Scientist: How does a small protein grip a site where greasy side chains lie between opposite charges? The target is NGG1p interacting factor NIF3 from Kytococcus, and the binder is a 63-residue minibinder.

The target sequence: MTTHQSSRIDTLVFTVPRDDADAVLAALFAAGAGRIGDYTECAFTVDGVGQFRPVGDADPTIGTVGEIERVEERRCEVPFTAAEKEAILAALVAAHPYEEPSFFVIANAA

The starting binder: MEYVRIKVPLLNGYGYVSIAKEDVSKIEKILFVDNDESLIKYRNEDGEKKVVLVKKGEEYVLR

Modelled complex:
Amino acid sequence: MTTHQSSRIDTLVFTVPRDDADAVLAALFAAGAGRIGDYTECAFTVDGVGQFRPVGDADPTIGTVGEIERVEERRCEVPFTAAEKEAILAALVAAHPYEEPSFFVIANAA
Amino acid sequence: MEYVRIKVPLLNGYGYVSIAKEDVSKIEKILFVDNDESLIKYRNEDGEKKVVLVKKGEEYVLR
């Protein structure tokens, strides 16, 4: 959706290995995410365990085909101004340890 | 120098990028963002990793 609602606050949601979470969050904040009014570096985070099983012809960077891998991860939810989406996603991809980070964007429905 | 126009898949349609023919291999990955947008990871002429957010029906030139 092309929009002139550039002041809208959307939410970036991603997971990351726990040891990398602070660095990724710092990169997102430096790119301008996490700002709400007079507050900066805003985020909600929760620790958990991510899992996956590579199958078939998978060529996993992590894990072994046929075996479940469990990774201690942090789920991070970071607000950002919708007009800055490209810059924020660029910062996520650049800082995230995985070539294909798990993420999605929640567009704020006013 | 010859540029080619590449259709970039979105979940709901296409966007477009133009890139020098010899540089097509510098496009590293396409990540779907939502129905009307994809993120392209590529390396520019200086070898730096870059991204561009490609929107439905729009055209971008990659360097």

Colleague: The target offers a nonpolar helical patch, Leu89, Ala90 and Val93, with Lys85 at one end and a loop bearing Glu99 and Glu100 at the other. Binder Val33, Leu39 and Val51 cover the patch, with Leu53 alongside. Binder Asp34 and Glu37 pair with Lys85, while Lys29 and Lys41 meet the glutamates. All structures and binding effects here are computed estimates, untested by experiment. Mutations are always in the binder, and residues numbered 85 or higher are the target's.

Scientist: Is binding better with valine in place of Lys56?

Colleague: Far better, by prediction, and the mutation is kept. Neither residue makes a lasting target contact from this loop, so the contacts don't explain the gain.

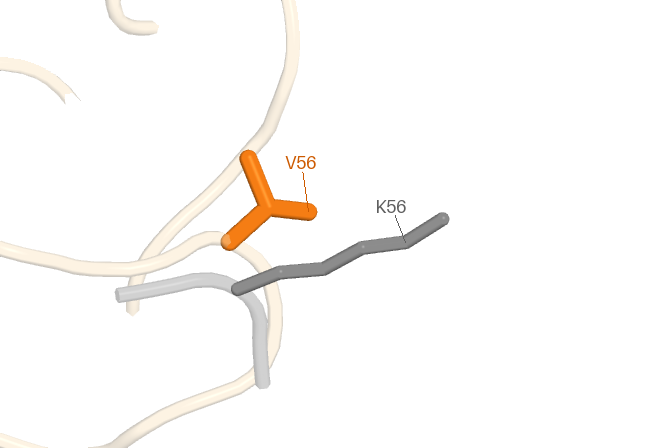
Valine in place of Lys56, with the old side chain gray and the new orange; target residues, blue in close-ups, are too distant to appear. These views use one predicted model apiece and draw its polar contacts as dashes; only those that persist from model to model count as bonds in the text.

Scientist: Would tryptophan in place of Leu31, with asparagine in place of Asp34, bind any differently from the best design so far?

Colleague: Yes, far more weakly, the prediction says. Leu31 rests against target Glu100, and Asp34 forms a salt bridge with Lys85. The variant can't be placed reliably on the target, so its contacts and the cause are uncertain.

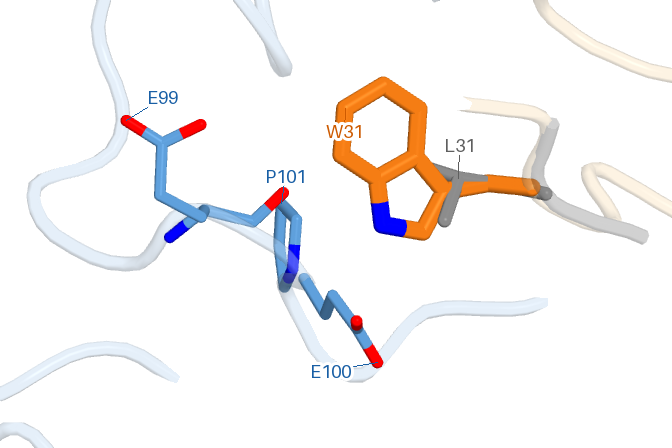
Tryptophan in place of Leu31, overlaid on the earlier pose near target Glu99, Glu100 and Pro101.

Scientist: Evaluate tryptophan in place of Leu31 with glutamine in place of Lys41: better, worse or equivalent?

Colleague: A far worse predicted binder. Tryptophan spreads over target Val93, Pro101 and Phe103, but glutamine gives up lysine's salt bridge and backbone hydrogen bond to Glu99. Binder Lys29 also loses its bridge to Glu100. Leaving the acidic loop without these partners may be the cost.

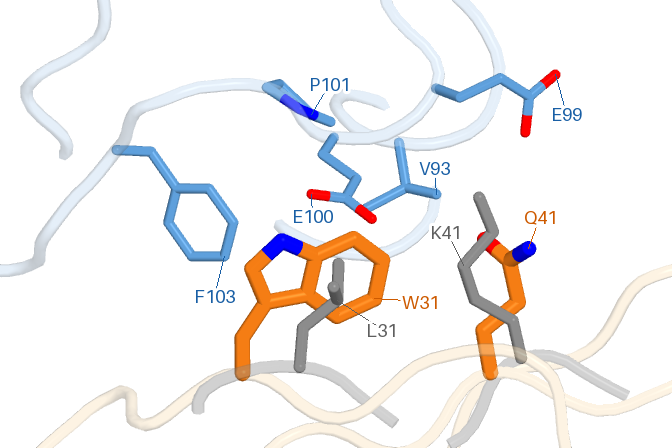
Tryptophan in place of Leu31 and glutamine in place of Lys41, by target Val93, Glu99 and Phe103.

Scientist: True or false: isoleucine in place of Phe32, with glutamine in place of Asp34, would outperform the best design so far.

Colleague: False, they're predicted to roughly tie, so neither is adopted. Position 32 only grazes target Phe103 either way. Glutamine trades the Lys85 salt bridge for a hydrogen bond to the Val105 backbone, perhaps an even exchange.

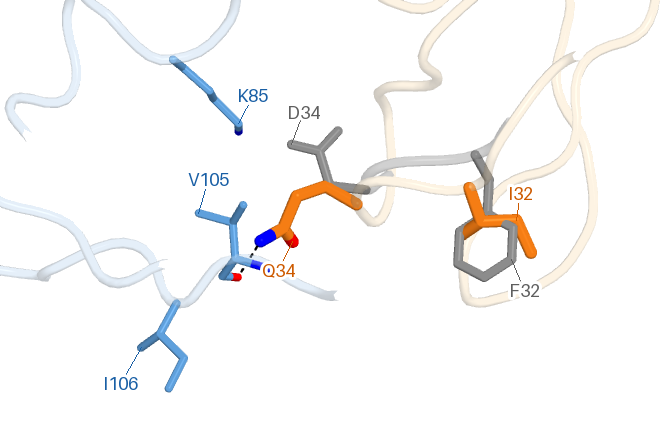
Glutamine in place of Asp34 and isoleucine in place of Phe32, by target Lys85, Val105 and Ile106.

Scientist: Will the target be bound less tightly with leucine in place of Lys41 and phenylalanine in place of Leu53?

Colleague: Yes, far less tightly, as modelled. Leu41 lies against target Ala90, Val93 and Ala94 without lysine's bonds to Glu99, and Phe53 leaves Lys85 and Glu86 for Leu89. The binder shifts, separating its Lys29 from Glu100. New nonpolar contact apparently can't repay the lost polar anchors.

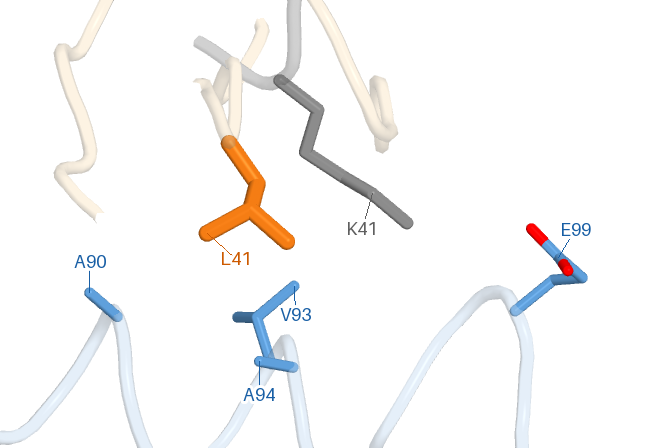
Leucine in place of Lys41, by target Ala90, Val93, Ala94 and Glu99.

Scientist: Is binding better with lysine in place of Leu11 and proline in place of Phe32?

Colleague: Better, yes, in the prediction, and both join Val56. Leu11 has no stable target contact, whereas lysine hydrogen-bonds to the backbone of target Phe103. Proline just brushes Phe103, as phenylalanine does, and binder Val51 loses touch with Val93. The new bond may help, but neither mutation is tested alone.

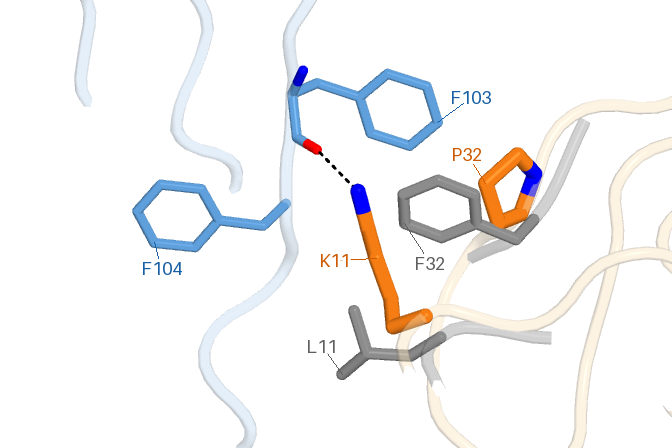
Lysine in place of Leu11 and proline in place of Phe32, by target Phe103 and Phe104.

Scientist: Would tryptophan in place of Leu31, on its own, change binding?

Colleague: No, essentially no predicted difference, so leucine stays. The ring adds contact with target Val93, Pro101 and Phe103 and a hydrogen bond to the Pro101 backbone. Meanwhile binder Lys11 switches from Phe103 to Val105, and Val33 comes off Phe103. A wider footprint needn't mean a net gain.

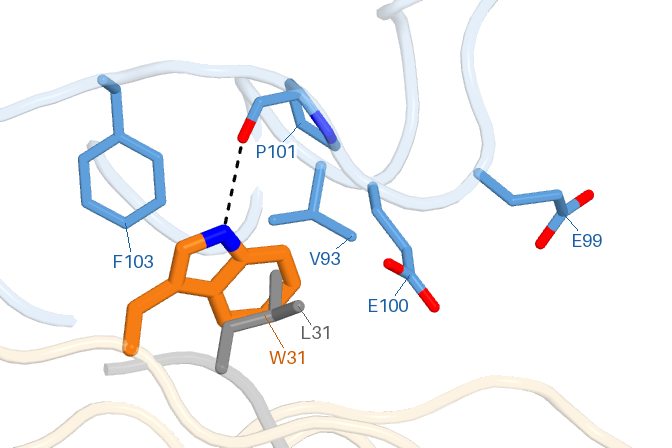
Tryptophan in place of Leu31, by target Val93, Glu100, Pro101 and Phe103.

Scientist: How do you rate serine in place of Asp34 with aspartate in place of Glu37?

Colleague: A worse binder, by prediction. Both original acids pair with target Lys85. The shorter Asp37 still does, but serine finds no regular partner. Weaker charge pairing around Lys85 is a plausible cause.

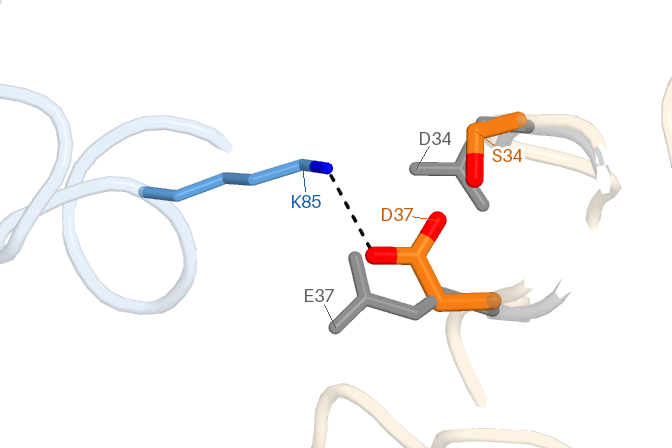
Aspartate in place of Glu37 and serine in place of Asp34, by target Lys85.

Scientist: True or false: phenylalanine in place of Leu31, with methionine in place of Leu39, would beat the best design so far.

Colleague: False, it's expected to fall far short. Phenylalanine adds contact with target Val93 and Phe103, but methionine keeps only Leu89, dropping Val93. Binder Lys29 also loses its Glu100 salt bridge. Either loss could matter.

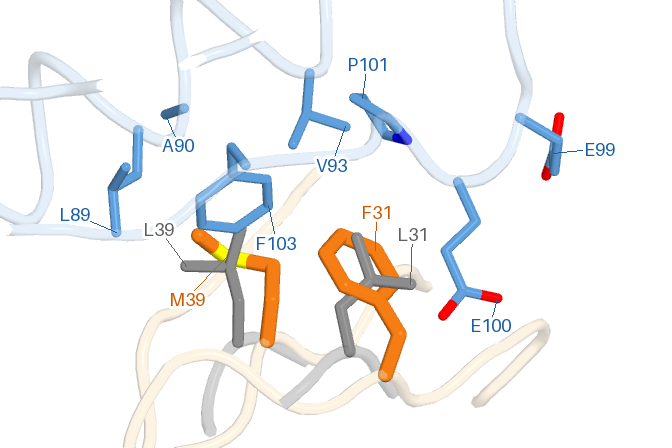
Phenylalanine in place of Leu31 and methionine in place of Leu39, by target Leu89, Val93, Glu100 and Phe103.

Scientist: Will the grip be looser with methionine in place of Lys29 and alanine in place of Leu53?

Colleague: Yes, much looser, as computed. No trustworthy pose emerges, so any explanation is tentative. Methionine lacks the charge that pairs with target Glu100, and alanine lacks most of the side chain that fits against Lys85 and Glu86.

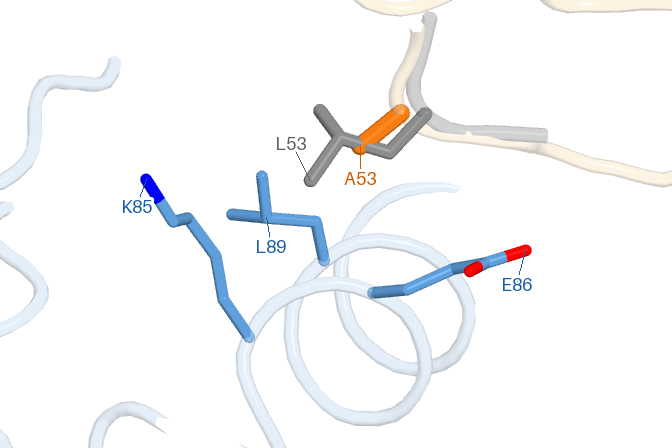
Alanine in place of Leu53, by target Lys85, Glu86 and Leu89.

Scientist: Is binding better with tyrosine in place of Lys29, leucine in place of Val33, arginine in place of Val52 and valine in place of Leu53?

Colleague: No, it's predicted to be far worse. The charge facing target Glu100 goes, and side chains meeting Lys85, Glu86, Leu89 and Phe103 change shape. With the new arrangement uncertain, no single mutation can be blamed.

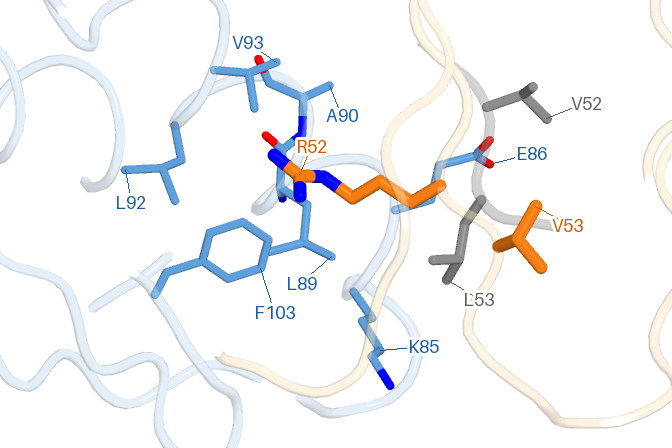
Valine in place of Leu53 and arginine in place of Val52, overlaid on the earlier pose near target Lys85, Glu86 and Leu89.

Scientist: Would leucine in place of Lys29, arginine in place of both Leu31 and Lys41, and isoleucine in place of Val52 make a difference?

Colleague: Yes, far weaker predicted binding. Arg41 preserves the bonds to target Glu99, Arg31 hydrogen-bonds to the Pro101 and Phe103 backbone, and position 52 still skims Glu86. However, Leu29 touches Glu100 without a salt bridge, and binder Lys11 and Val33 lose Phe103. Those losses may outweigh the additions.

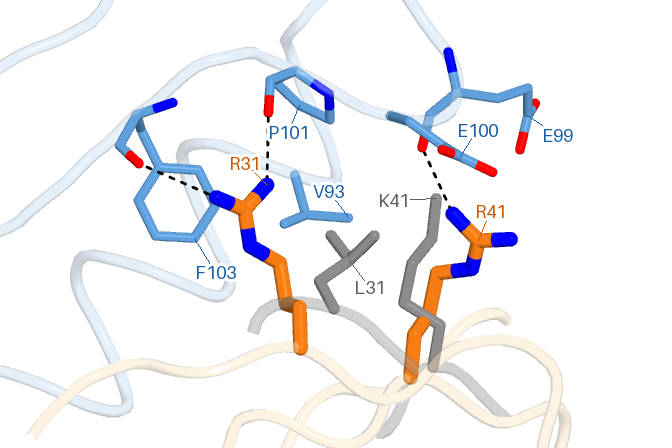
Arginine in place of both Leu31 and Lys41, by target Val93, Glu99, Pro101 and Phe103.

Scientist: Evaluate glutamine in place of Lys41 alone: better, worse or equivalent?

Colleague: About equivalent, as modelled, so lysine stays. Glutamine loses the bonds to target Glu99, but binder Lys29 moves over from Glu100 to take them up. That suggests one lysine can cover for the other.

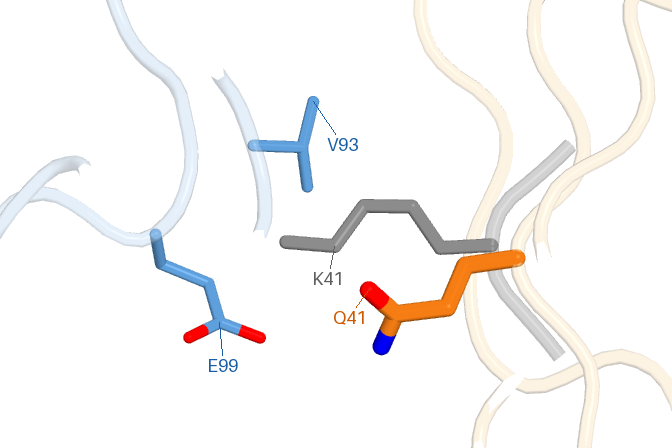
Glutamine in place of Lys41, by target Val93 and Glu99.

Scientist: True or false: tryptophan in place of Leu31, asparagine in place of Asp34, valine in place of Ser38 and phenylalanine in place of Val51 would outperform the best design so far.

Colleague: True, it's predicted to, and all four carry forward. Phe51 extends from target Ala90 to Val93. Trp31 leaves Glu100 to lie against Val93 and hydrogen-bond to the Glu99 backbone, a bond binder Lys41 gives up. Lys29 now bridges both glutamates. Asn34 loses the Lys85 salt bridge, and position 38 remains without a settled contact. Fuller burial of Val93 may help, though the credit belongs to the combination.

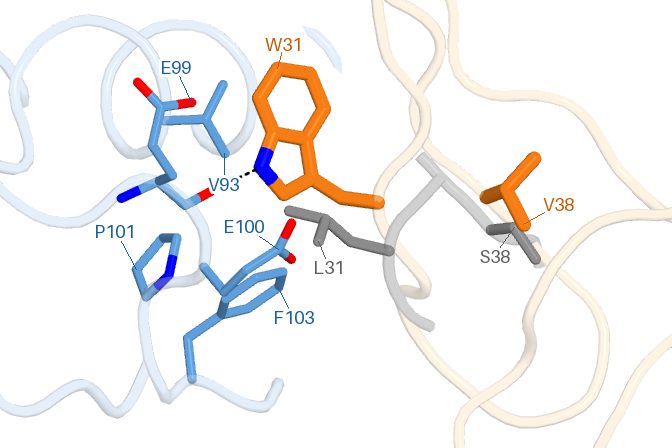
Tryptophan in place of Leu31 and valine in place of Ser38, with target Val93, Glu99 and Glu100.

Scientist: Will the target be held less tightly with tyrosine in place of Glu37?

Colleague: Yes, far less tightly, by prediction. Where the variant sits is unclear. With position 34 now neutral, Glu37 is the remaining acid paired with target Lys85, and uncharged tyrosine probably can't fill that role.

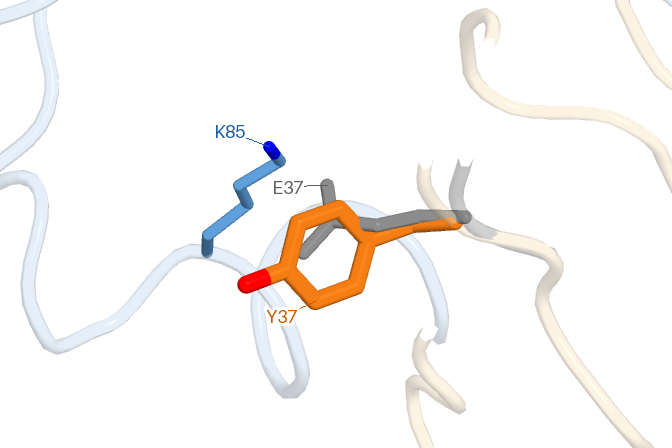
Tyrosine in place of Glu37, overlaid on the earlier pose near target Lys85.

Scientist: Does binding improve with aspartate in place of both Glu37 and Leu39, isoleucine in place of Val52 and asparagine in place of Leu53?

Colleague: No, the estimate is far worse. There's no dependable pose to inspect. Leu39 covers target Leu89 and Val93, where burying a charge should be costly, and asparagine removes Leu53's greasy surface beside Lys85 and Glu86. This trial can't separate the causes.

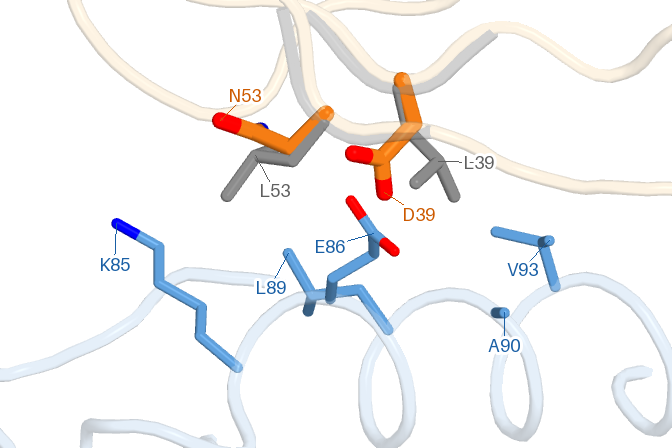
Aspartate in place of Leu39 and asparagine in place of Leu53, overlaid on the earlier pose near target Lys85, Glu86, Leu89 and Val93.

Scientist: Better, worse or equivalent: isoleucine in place of Leu39 with histidine in place of Phe51?

Colleague: A much worse predicted binder. Isoleucine keeps target Leu89 and histidine keeps Ala90, but both lose Val93. Different branching and a smaller, more polar ring seem to leave the patch less well covered.

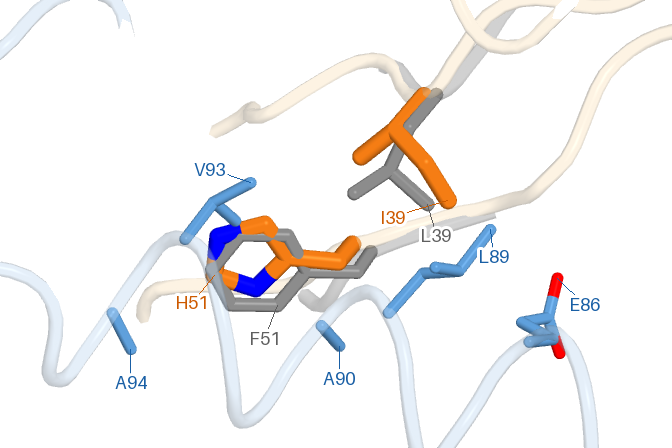
Histidine in place of Phe51 and isoleucine in place of Leu39, by target Leu89, Ala90 and Val93.

Scientist: True or false: alanine in place of Pro32, with methionine in place of Phe51, would come out ahead.

Colleague: False, it's expected to underperform. Methionine still meets target Ala90 and Val93, and alanine still grazes Phe103, so the contacts offer no explanation. Both replacements are more flexible, which might carry a cost.

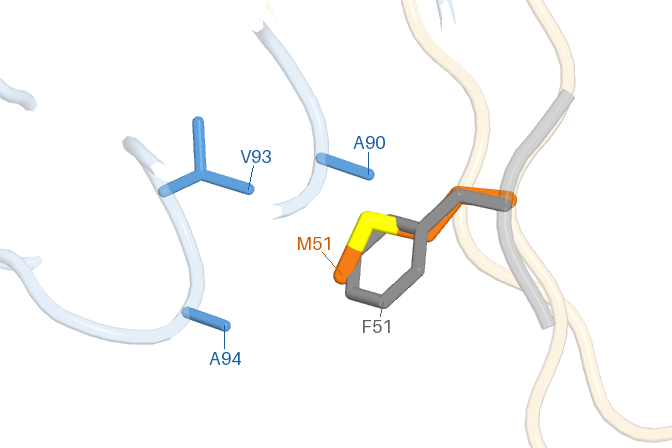
Methionine in place of Phe51, by target Ala90, Val93 and Ala94.

Scientist: Will binding be less tight with phenylalanine in place of Leu53 alone?

Colleague: Yes, far less tight, as computed. Leucine nestles against target Lys85 and Glu86, and its backbone hydrogen-bonds to Glu86. The variant's placement is unreliable, but the rigid ring may be too bulky for that fit.

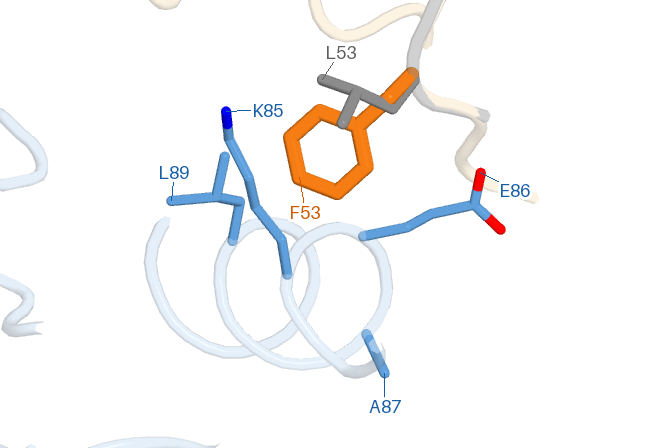
Phenylalanine in place of Leu53, overlaid on the earlier pose near target Lys85, Glu86 and Leu89.

Scientist: Which design is best overall?

Colleague: The one carrying Lys11, Trp31, Pro32, Asn34, Val38, Phe51 and Val56. It's predicted to bind far better than the start, with a confidently modelled interface.

Its sequence: MEYVRIKVPLKNGYGYVSIAKEDVSKIEKIWPVNNDEVLIKYRNEDGEKKFVLVKVGEEYVLR

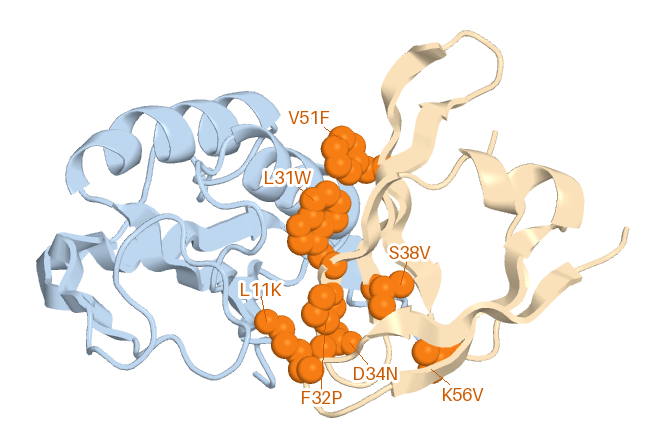
The final complex, with the target pale blue, the binder pale orange and side chains that differ from the start as orange spheres.

Scientist: So what does this target want from a binder?

Colleague: The predictions favor a nonpolar center flanked by matching charges. Binder Trp31, Val33, Leu39 and Phe51 cover target Leu89, Ala90 and Val93, although tryptophan alone brings no expected gain. At one end, they favor an acid at binder position 37 for target Lys85, with leucine at 53 against Lys85 and Glu86. At the other, they favor lysine at 29 for Glu99 and Glu100, while Lys11 supplies a hydrogen bond to the Phe103 backbone. Val56 is favored too, for no reason visible at the interface.

The charge at binder position 34 or 41 looks dispensable when a neighbor serves the same target residue. The predictions argue against leaving target Lys85 or the acidic loop unpaired, putting polar side chains over the helical patch, uncovering Val93, or swapping binder Leu53 for an aromatic ring.